# Editing a nanobody against archaeal Rpo11

The target was DNA-directed RNA polymerase subunit Rpo11, from Archaea: MHINVIEDETKSFIAEFEDTDRSVVELIREKLADNKDVEFSSIERDHPEAKSMRLVVKSSKNAKSIVLKAIDDLQDEIKEISSQIPKK

The starting nanobody, numbered sequentially along its chain: EVQLVESGGGVVQPGGSLRLSCAASGSTSSLSVRAWYRQAPGKQRELVALILPTGSTESADSVKGRFTISRVNAKDTVYLQMNSLRPEDTALYYCYMLSFGSRSSLKYWGQGTLVTVSS

Co-folded model of the target and the binder:
Amino acid sequence: MHINVIEDETKSFIAEFEDTDRSVVELIREKLADNKDVEFSSIERDHPEAKSMRLVVKSSKNAKSIVLKAIDDLQDEIKEISSQIPKK
Amino acid sequence: EVQLVESGGGVVQPGGSLRLSCAASGSTSSLSVRAWYRQAPGKQRELVALILPTGSTESADSVKGRFTISRVNAKDTVYLQMNSLRPEDTALYYCYMLSFGSRSSLKYWGQGTLVTVSS
């Protein structure tokens, strides 16, 4: 997963995700959609077959911090269940 | 609210196969982690296999090569194909769903389906 920051303003954050499964970016957007401080979140592509996806976030508070926390929370939740896998 | 219903359990001889199904109903999303746990008599419940929204899977070392988790999003259904069954696989099998939320994760459990492996 490669993330290119396109815009980093106090209330506006835009990042481009390369070599990233669509479901991962959609999970981030879904978590942002539940956040009351997020006024707008969407996924954009330059065309339907583009390999990269652009996450656009507008917020009432620090947008970058909100996005980074959403990512961290998702990683923590996935790690918590994956760590339960029994090993020999 | 989500309800998970397992099916496909039964009695089978060692070396046999079973396919467990877990159908989800209610407000479901393909953007979830689905998993199978099992609990044998006198043992702690253990995670057997999981499938991520990406389609990536992980399974317990004791079942690798024998059990395969899969998902059909159009049916909101997850499967566990169990091959080369052994007596130690005897357990109550539970399906599990982790739905992501901004404030807390939502965790759902099925009621369980019994698998008995004996001659």
């Amino acid at each position: 997963m490669h993330i290119n920051v396109i815009e980093d303003e106090t209330k506006s954050f835009i990042a481009e995700f390369e070599d990233t499964d669509r479901s991962v970016v959609e999970l981030i957007r879904e978590k942002l959609a539940d956040n009351k401080d997020v006024e707008f979140s969407s996924i954009e592509r330059d065309h339907p077959e583009a390999k990269s996806m652009r996450l656009v976030v507008k917020s009432s508070k620090n947008a970058k911090s909100i996005v980074l926390k959403a990512i961290d929370d998702l990683q923590d939740e996935i790690k918590e269940i994956s760590s339960q896998i029994p090993k020999k | 609210e989500v309800q998970l219903v397992e099916s496909g359990g039964g009695v089978v001889q060692p070396g046999g196969s079973l396919r467990l199904s877990c159908a989800a109903s209610g407000s479901t999303s393909s953007l979830s982690v689905r998993a199978w746990y099992r609990q044998a008599p006198g043992k702690q419940r253990e995670l057997v296999a999981l499938i991520l929204p990406t389609g990536s899977t992980e399974s317990a070392d004791s079942v690798k090569g024998r059990f395969t988790i899969s998902r059909v999003n159009a049916k909101d259904t997850v499967y566990l194909q169990m091959n080369s069954l052994r007596p130690e696989d005897t357990a109550l099998y539970y399906c599990y769903m982790l739905s992501f939320g901004s404030r807390s994760s939502l965790k759902y459990w099925g009621q369980g389906t019994l698998v008995t492996v004996s001659s």

All structures and binding outcomes here were predicted by computation, and none has been measured.

## CDR2 and the CDR3 loop

Round 1 tried T54R/Y96M/S105K, which was predicted to bind far less tightly than the starting design, our first reference. Binder T54 had rested against target D21, with a backbone hydrogen bond to S23, while binder Y96 lay on target I81. The variant had no reliable pose, leaving the cause unclear.

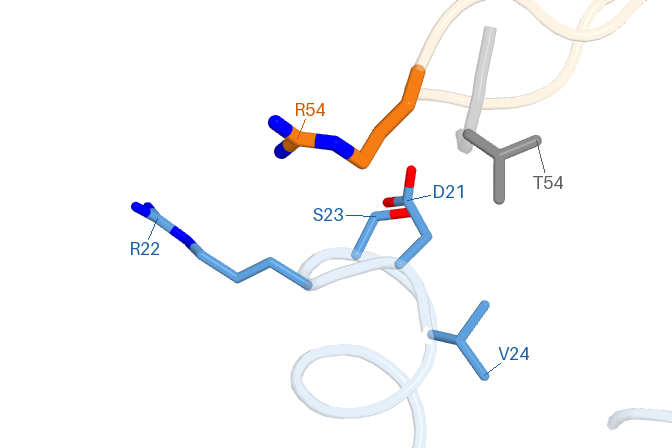
T54R near target D21, R22 and S23, with the old side chain gray, the new one orange and the target's residues blue. Dashes in these pictures mark polar contacts in a single prediction; the text follows the consensus of the predictions, so the two can differ.

In round 2, the predicted affinity of T54R/G101I/S102E came out far behind, again without a dependable pose. Binder G101 and S102 had hydrogen-bonded to target K31 and D34, respectively. Glutamate might be repelled by D34, though T54R was common to both losses.

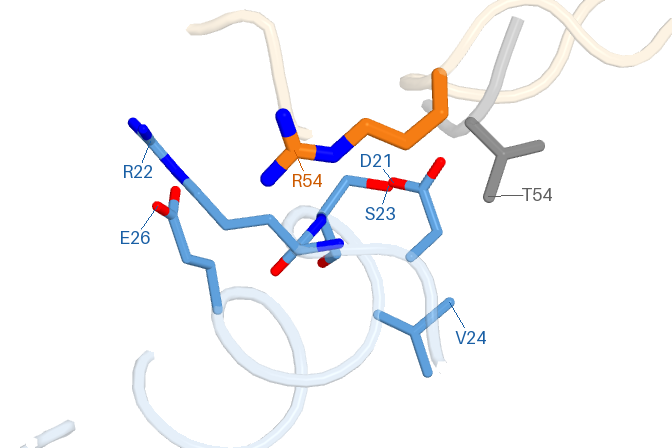
T54R overlaid on the earlier pose, beside target D21, S23 and E26.

Round 3 gave T54Y/E58D/S104A, a stronger predicted hit that became the reference. Binder Y54 kept the backbone bond to target S23 and traded D21 for packing along R22, S23 and E26, a stretch of helix that could suit a broad ring. Binder D58 stayed on target I85 and added a salt bridge to K87, while position 104 had no lasting contact either way. This round alone could not divide the credit.

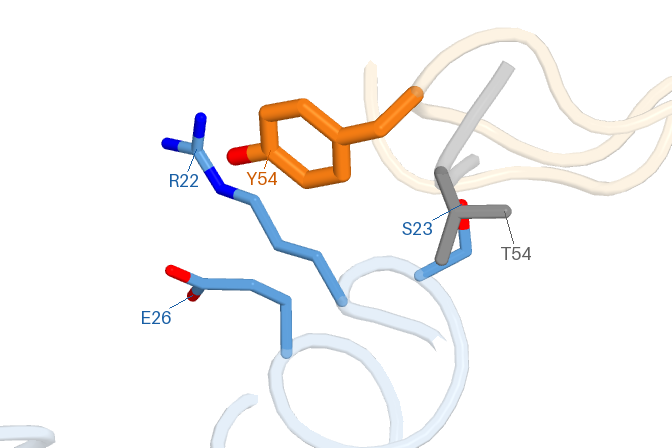
T54Y beside target R22, S23 and E26.

## The helix face around target L27

Round 4's L31K/V33I/P53E was predicted to bind less tightly than the reference. Binder K31 added packing on target L27 and a backbone bond to E30, and binder I33 settled onto target I81. However, binder P53 had covered target S23 and L27, whereas E53 only grazed S23. Losing that nonpolar cover may have outweighed the gains.

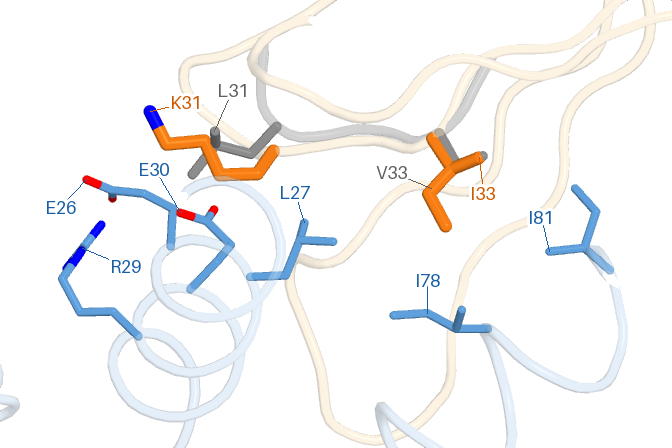
L31K and V33I with target L27, E30 and I81.

In round 5, F100I came out ahead in predicted affinity and was carried forward. Binder F100 had touched target L27, L74 and E77. Isoleucine kept both leucines and exchanged E77 for K31, while binder S105 gained a hydrogen bond to target E77. The smaller side chain may have fitted the hydrophobic patch while leaving the glutamate free for a polar partner.

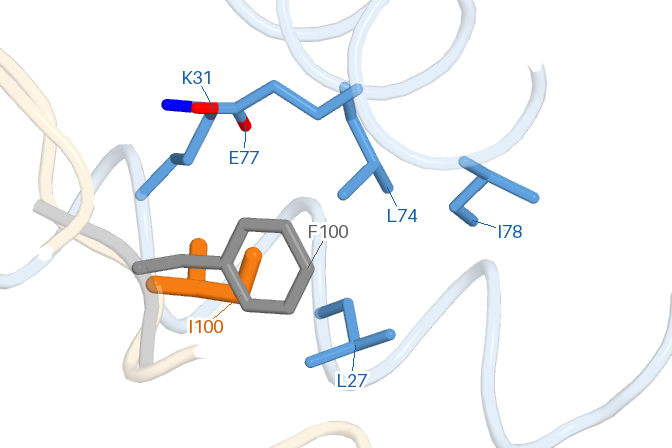
F100I among target L27, K31, L74 and E77.

Round 6, L31I/L52S/Y96R, gave a much weaker predicted hit with no trustworthy pose. Binder L31 had lain against target E26 and E30, and binder L52 against target S23. Arginine at 96 would bring a charge up to hydrophobic target I81, one plausible cause among these edits.

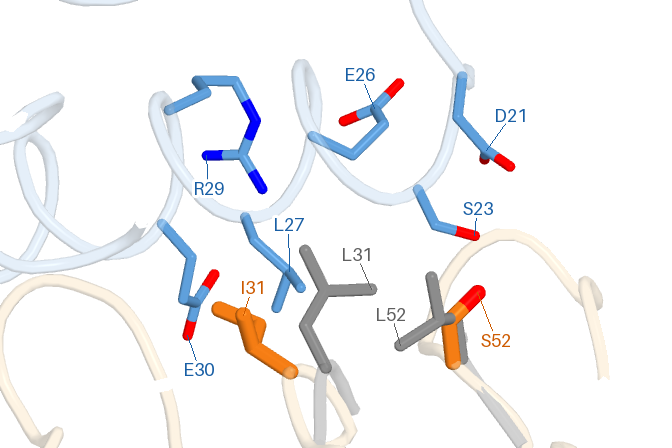
L31I and L52S overlaid on the earlier pose, near target S23, E26 and E30.

## CDR2 beside target S23

Round 7's Y54H/G55P/Y96H was expected to bind far less tightly, and its placement was uncertain. Histidines replaced the tyrosines lying on target R22, S23 and E26 and on I81. Binder G55 had only brushed the target, but proline there could have distorted the loop.

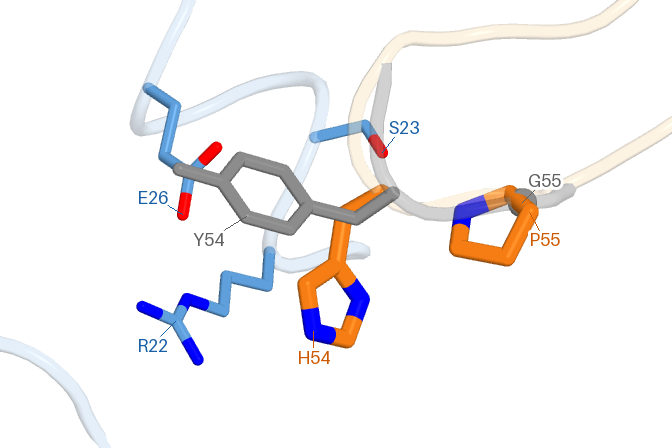
Y54H and G55P near target R22, S23 and E26.

Round 8 restored threonine with Y54T alone, and predicted affinity fell far behind. Binder T54 returned to target D21, giving up the tyrosine's helix packing and the backbone bond to S23. Neighboring binder L52 and S56 also lost their contacts with target S23 and D21. The ring therefore seemed to help seat the whole loop.

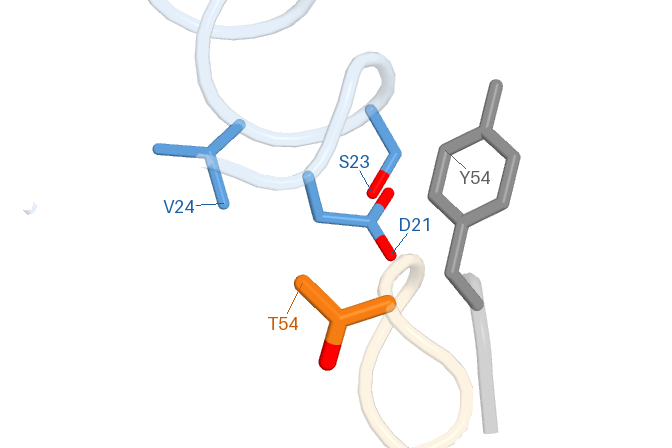
Y54T beside target D21, S23 and V24.

## CDR3 and its neighbors along the helices

In round 9, P53R/S59G/S102F was a far weaker predicted hit. The edits removed binder P53 from target L27, loosened a backbone that bonded to target K87, and took away the hydroxyl of binder S102 beside target D34. With no convincing pose, their effects could not be separated.

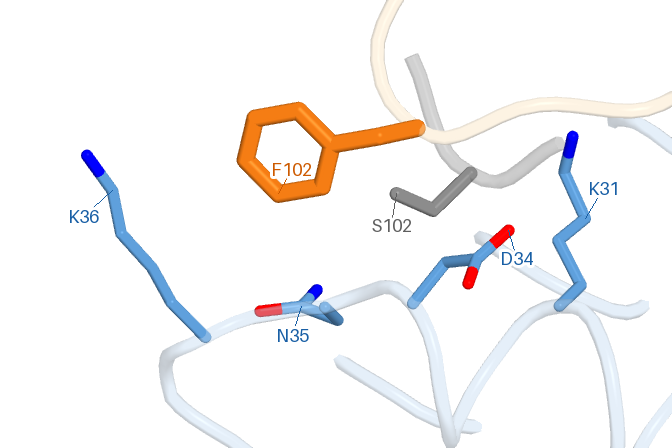
S102F near target K31, D34 and N35.

Round 10's Y54S/I100R/G101M was also predicted to bind much less tightly, with no settled pose. It removed the ring at binder position 54, added bulk at 101, and put a charge where binder I100 had met target L27, K31 and L74. Any of these could have hurt.

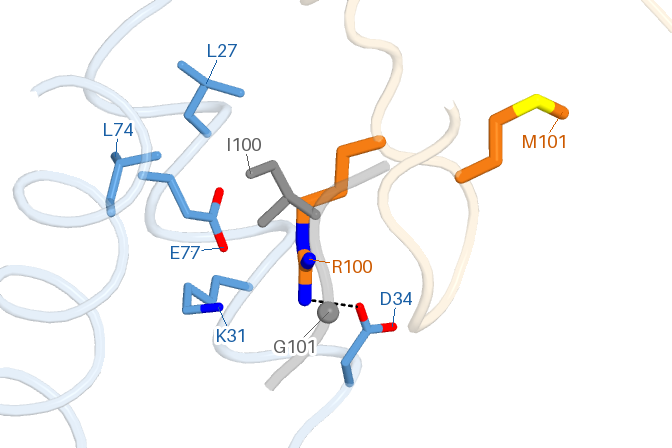
I100R and G101M near target L27, K31 and L74.

In round 11, the computed affinity of L31V/G101L/K107D came out far behind. Binder L101 lost glycine's backbone bond to target K31, and binder D107 lost lysine's salt bridge to target E80. Binder position 31 slid from target E26 and E30 to S23, V24 and L27, suggesting that the nanobody had shifted.

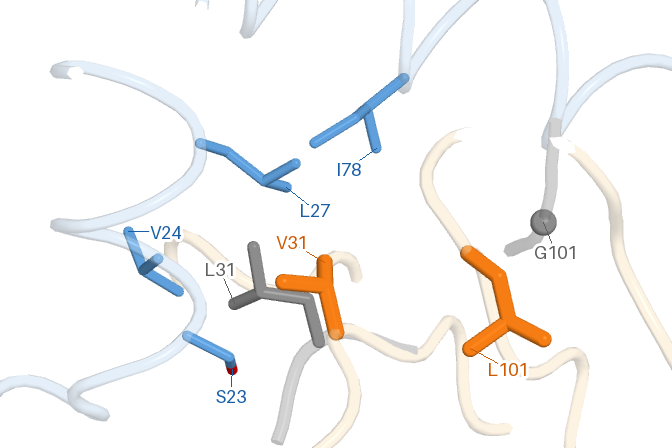
L31V and G101L with target S23, V24, L27 and I78.

Round 12, Y54T/D58Q/I100F, made a weaker predicted hit. Binder T54 again retreated to target D21, and binder Q58 exchanged the salt bridge to target K87 for a hydrogen bond to S82. Binder F100 traded target K31 for E77 and I78. The loss was milder than with Y54T alone, which the contacts did not clearly explain.

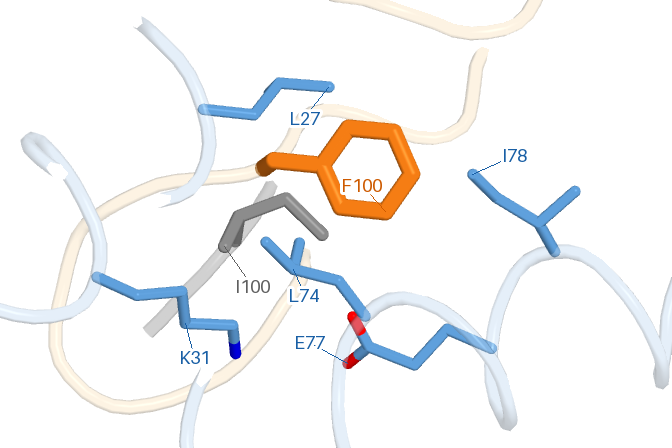
I100F among target L27, K31, L74, E77 and I78.

Round 13's L31V/Y96F/A104S was predicted to bind more tightly and became the reference. Binder V31 kept target E26 and E30 and added L27, which binder V33 now reached too. Binder F96 stayed on target I81, suggesting that the tyrosine hydroxyl was dispensable, and binder S104 only skimmed the target. Closer packing around L27 may have helped, and L31V was evidently tolerable without its round 11 companions.

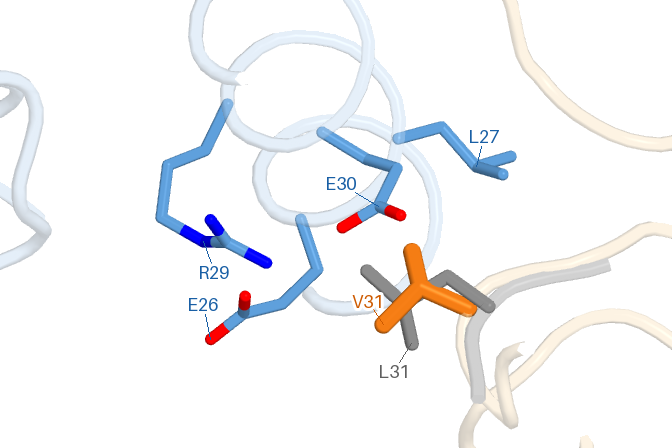
L31V beside target E26, L27 and E30.

## Around target I81, D34 and E77

In round 14, S59I/F96V/S102L came out far behind in predicted affinity. Binder I59 kept its backbone bond to target K87, but binder V96 no longer held target I81, probably because it was too short. Binder L102 still touched target D34 and N35 and kept its backbone bond, but lost the hydrogen bonds of the serine side chain.

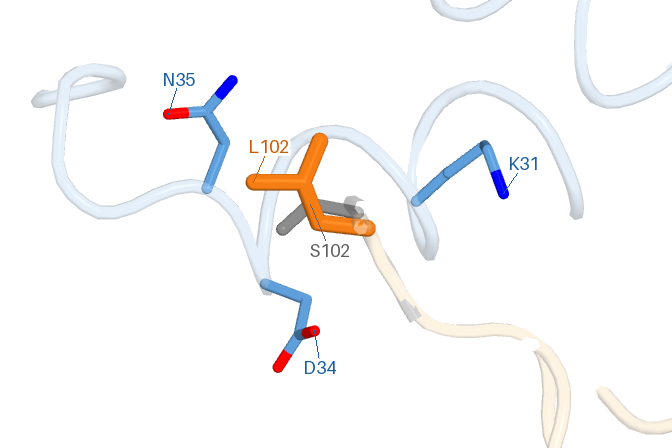
S102L near target K31, D34 and N35.

Round 15 tried V33R, a much weaker predicted hit with no credible pose. Binder V33 had sat against target L27. A long, charged side chain probably could not be accommodated on that hydrophobic surface.

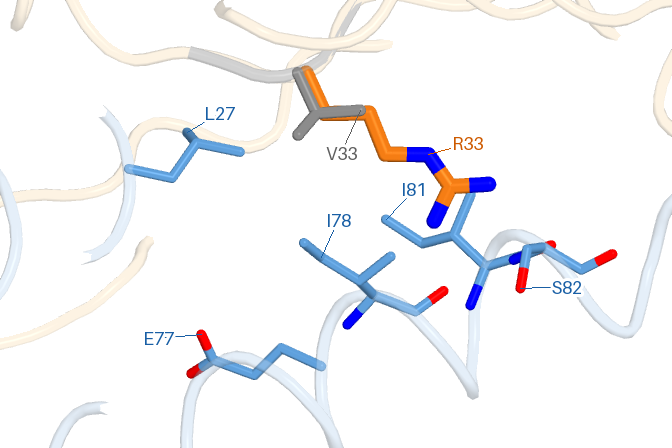
V33R overlaid on the earlier pose, near target L27, I78 and I81.

Round 16's S56T/F96W/S102Y was predicted to bind more tightly and took over as the reference. Binder T56 preserved the hydrogen bond to target D21, and binder W96 remained on target I81. Binder Y102 kept target D34 and N35, extended to K31, I66, K69 and A70, and hydrogen-bonded to the backbone of I66. Reaching another helix with a hydroxyl-tipped ring was the likeliest source of the gain, though it was never tested alone.

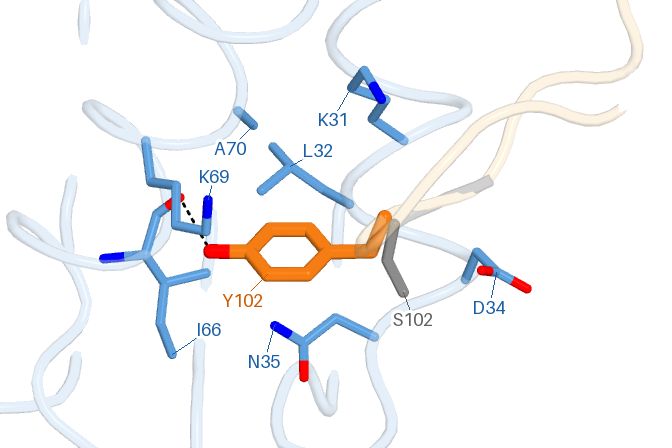
S102Y among target K31, D34, N35, I66, K69 and A70.

In round 17, the predicted affinity of S105T came out far behind. Binder S105 had hydrogen-bonded to target E77, whereas threonine merely pressed against it. Binder I100 and Y102 also lost contact with target E30 and K31, respectively. The extra methyl group may have turned the hydroxyl away and nudged the loop.

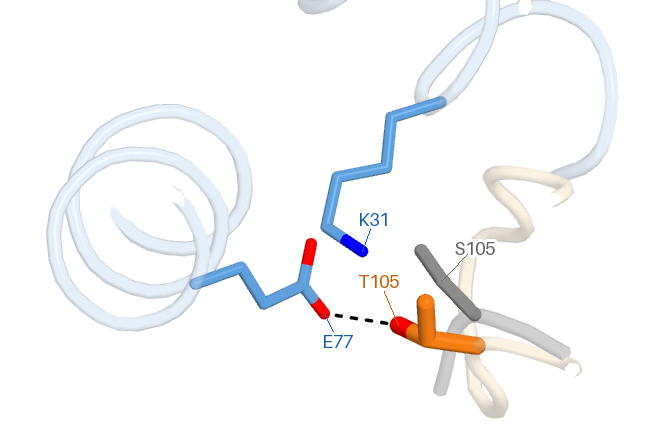
S105T beside target K31 and E77.

Round 18, S32T/D58S/S105Y, gave a far weaker predicted hit that could not be placed with confidence. Binder S32 had hardly met the target, so more plausible causes were the removal of binder D58's charge beside target K87 and the bulk of a ring beside target E77.

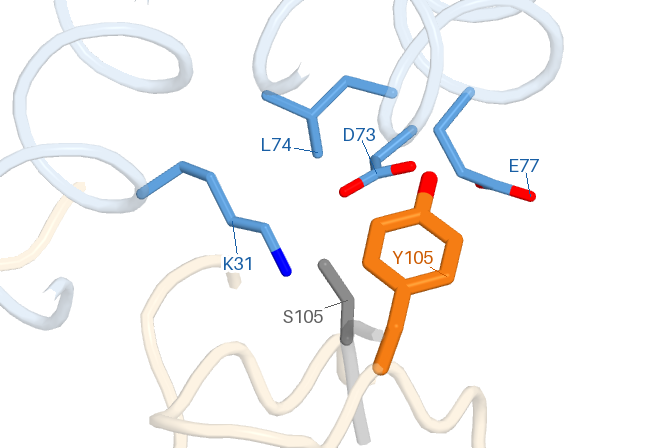
S105Y near target K31, D73, L74 and E77.

## The whole interface

The best design came from round 16 and carried L31V/T54Y/S56T/E58D/Y96W/F100I/S102Y. It had a confidently modelled interface and was predicted to bind far more tightly than the start.

Its sequence: EVQLVESGGGVVQPGGSLRLSCAASGSTSSVSVRAWYRQAPGKQRELVALILPYGTTDSADSVKGRFTISRVNAKDTVYLQMNSLRPEDTALYYCWMLSIGYRSSLKYWGQGTLVTVSS

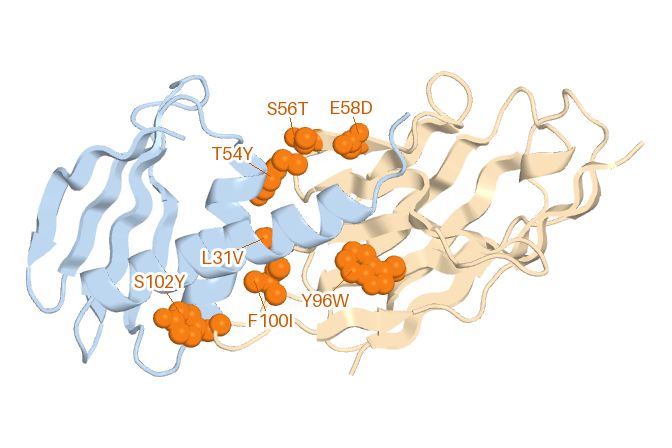
The final complex, with the target pale blue, the binder pale orange and the side chains that differ from the start as orange spheres.

The predictions favored compact, nonpolar side chains around target L27, supplied by binder V31, V33, P53 and I100. They favored rings at the edges of that patch: binder Y54 along target R22 and E26, an aromatic at 96 on target I81, and Y102 reaching toward target I66.

Polar contacts framed this packing, with binder S105 bonding to target E77, T56 to target D21, and the backbone of G101 to target K31. Binder D58 paired with target K87, while the unedited framework residues Y37, L47, A60 and D61 held the target's tail from I81 to K88.

Single edits gave the firmest guidance: prefer isoleucine to phenylalanine at binder position 100, and avoid threonine at 54 or 105 and arginine at 33. More tentatively, since these edits only came in combination, the predictions argued against enlarging G101, putting charges at 53 or 100, or replacing the aromatic at 96 with something small or polar.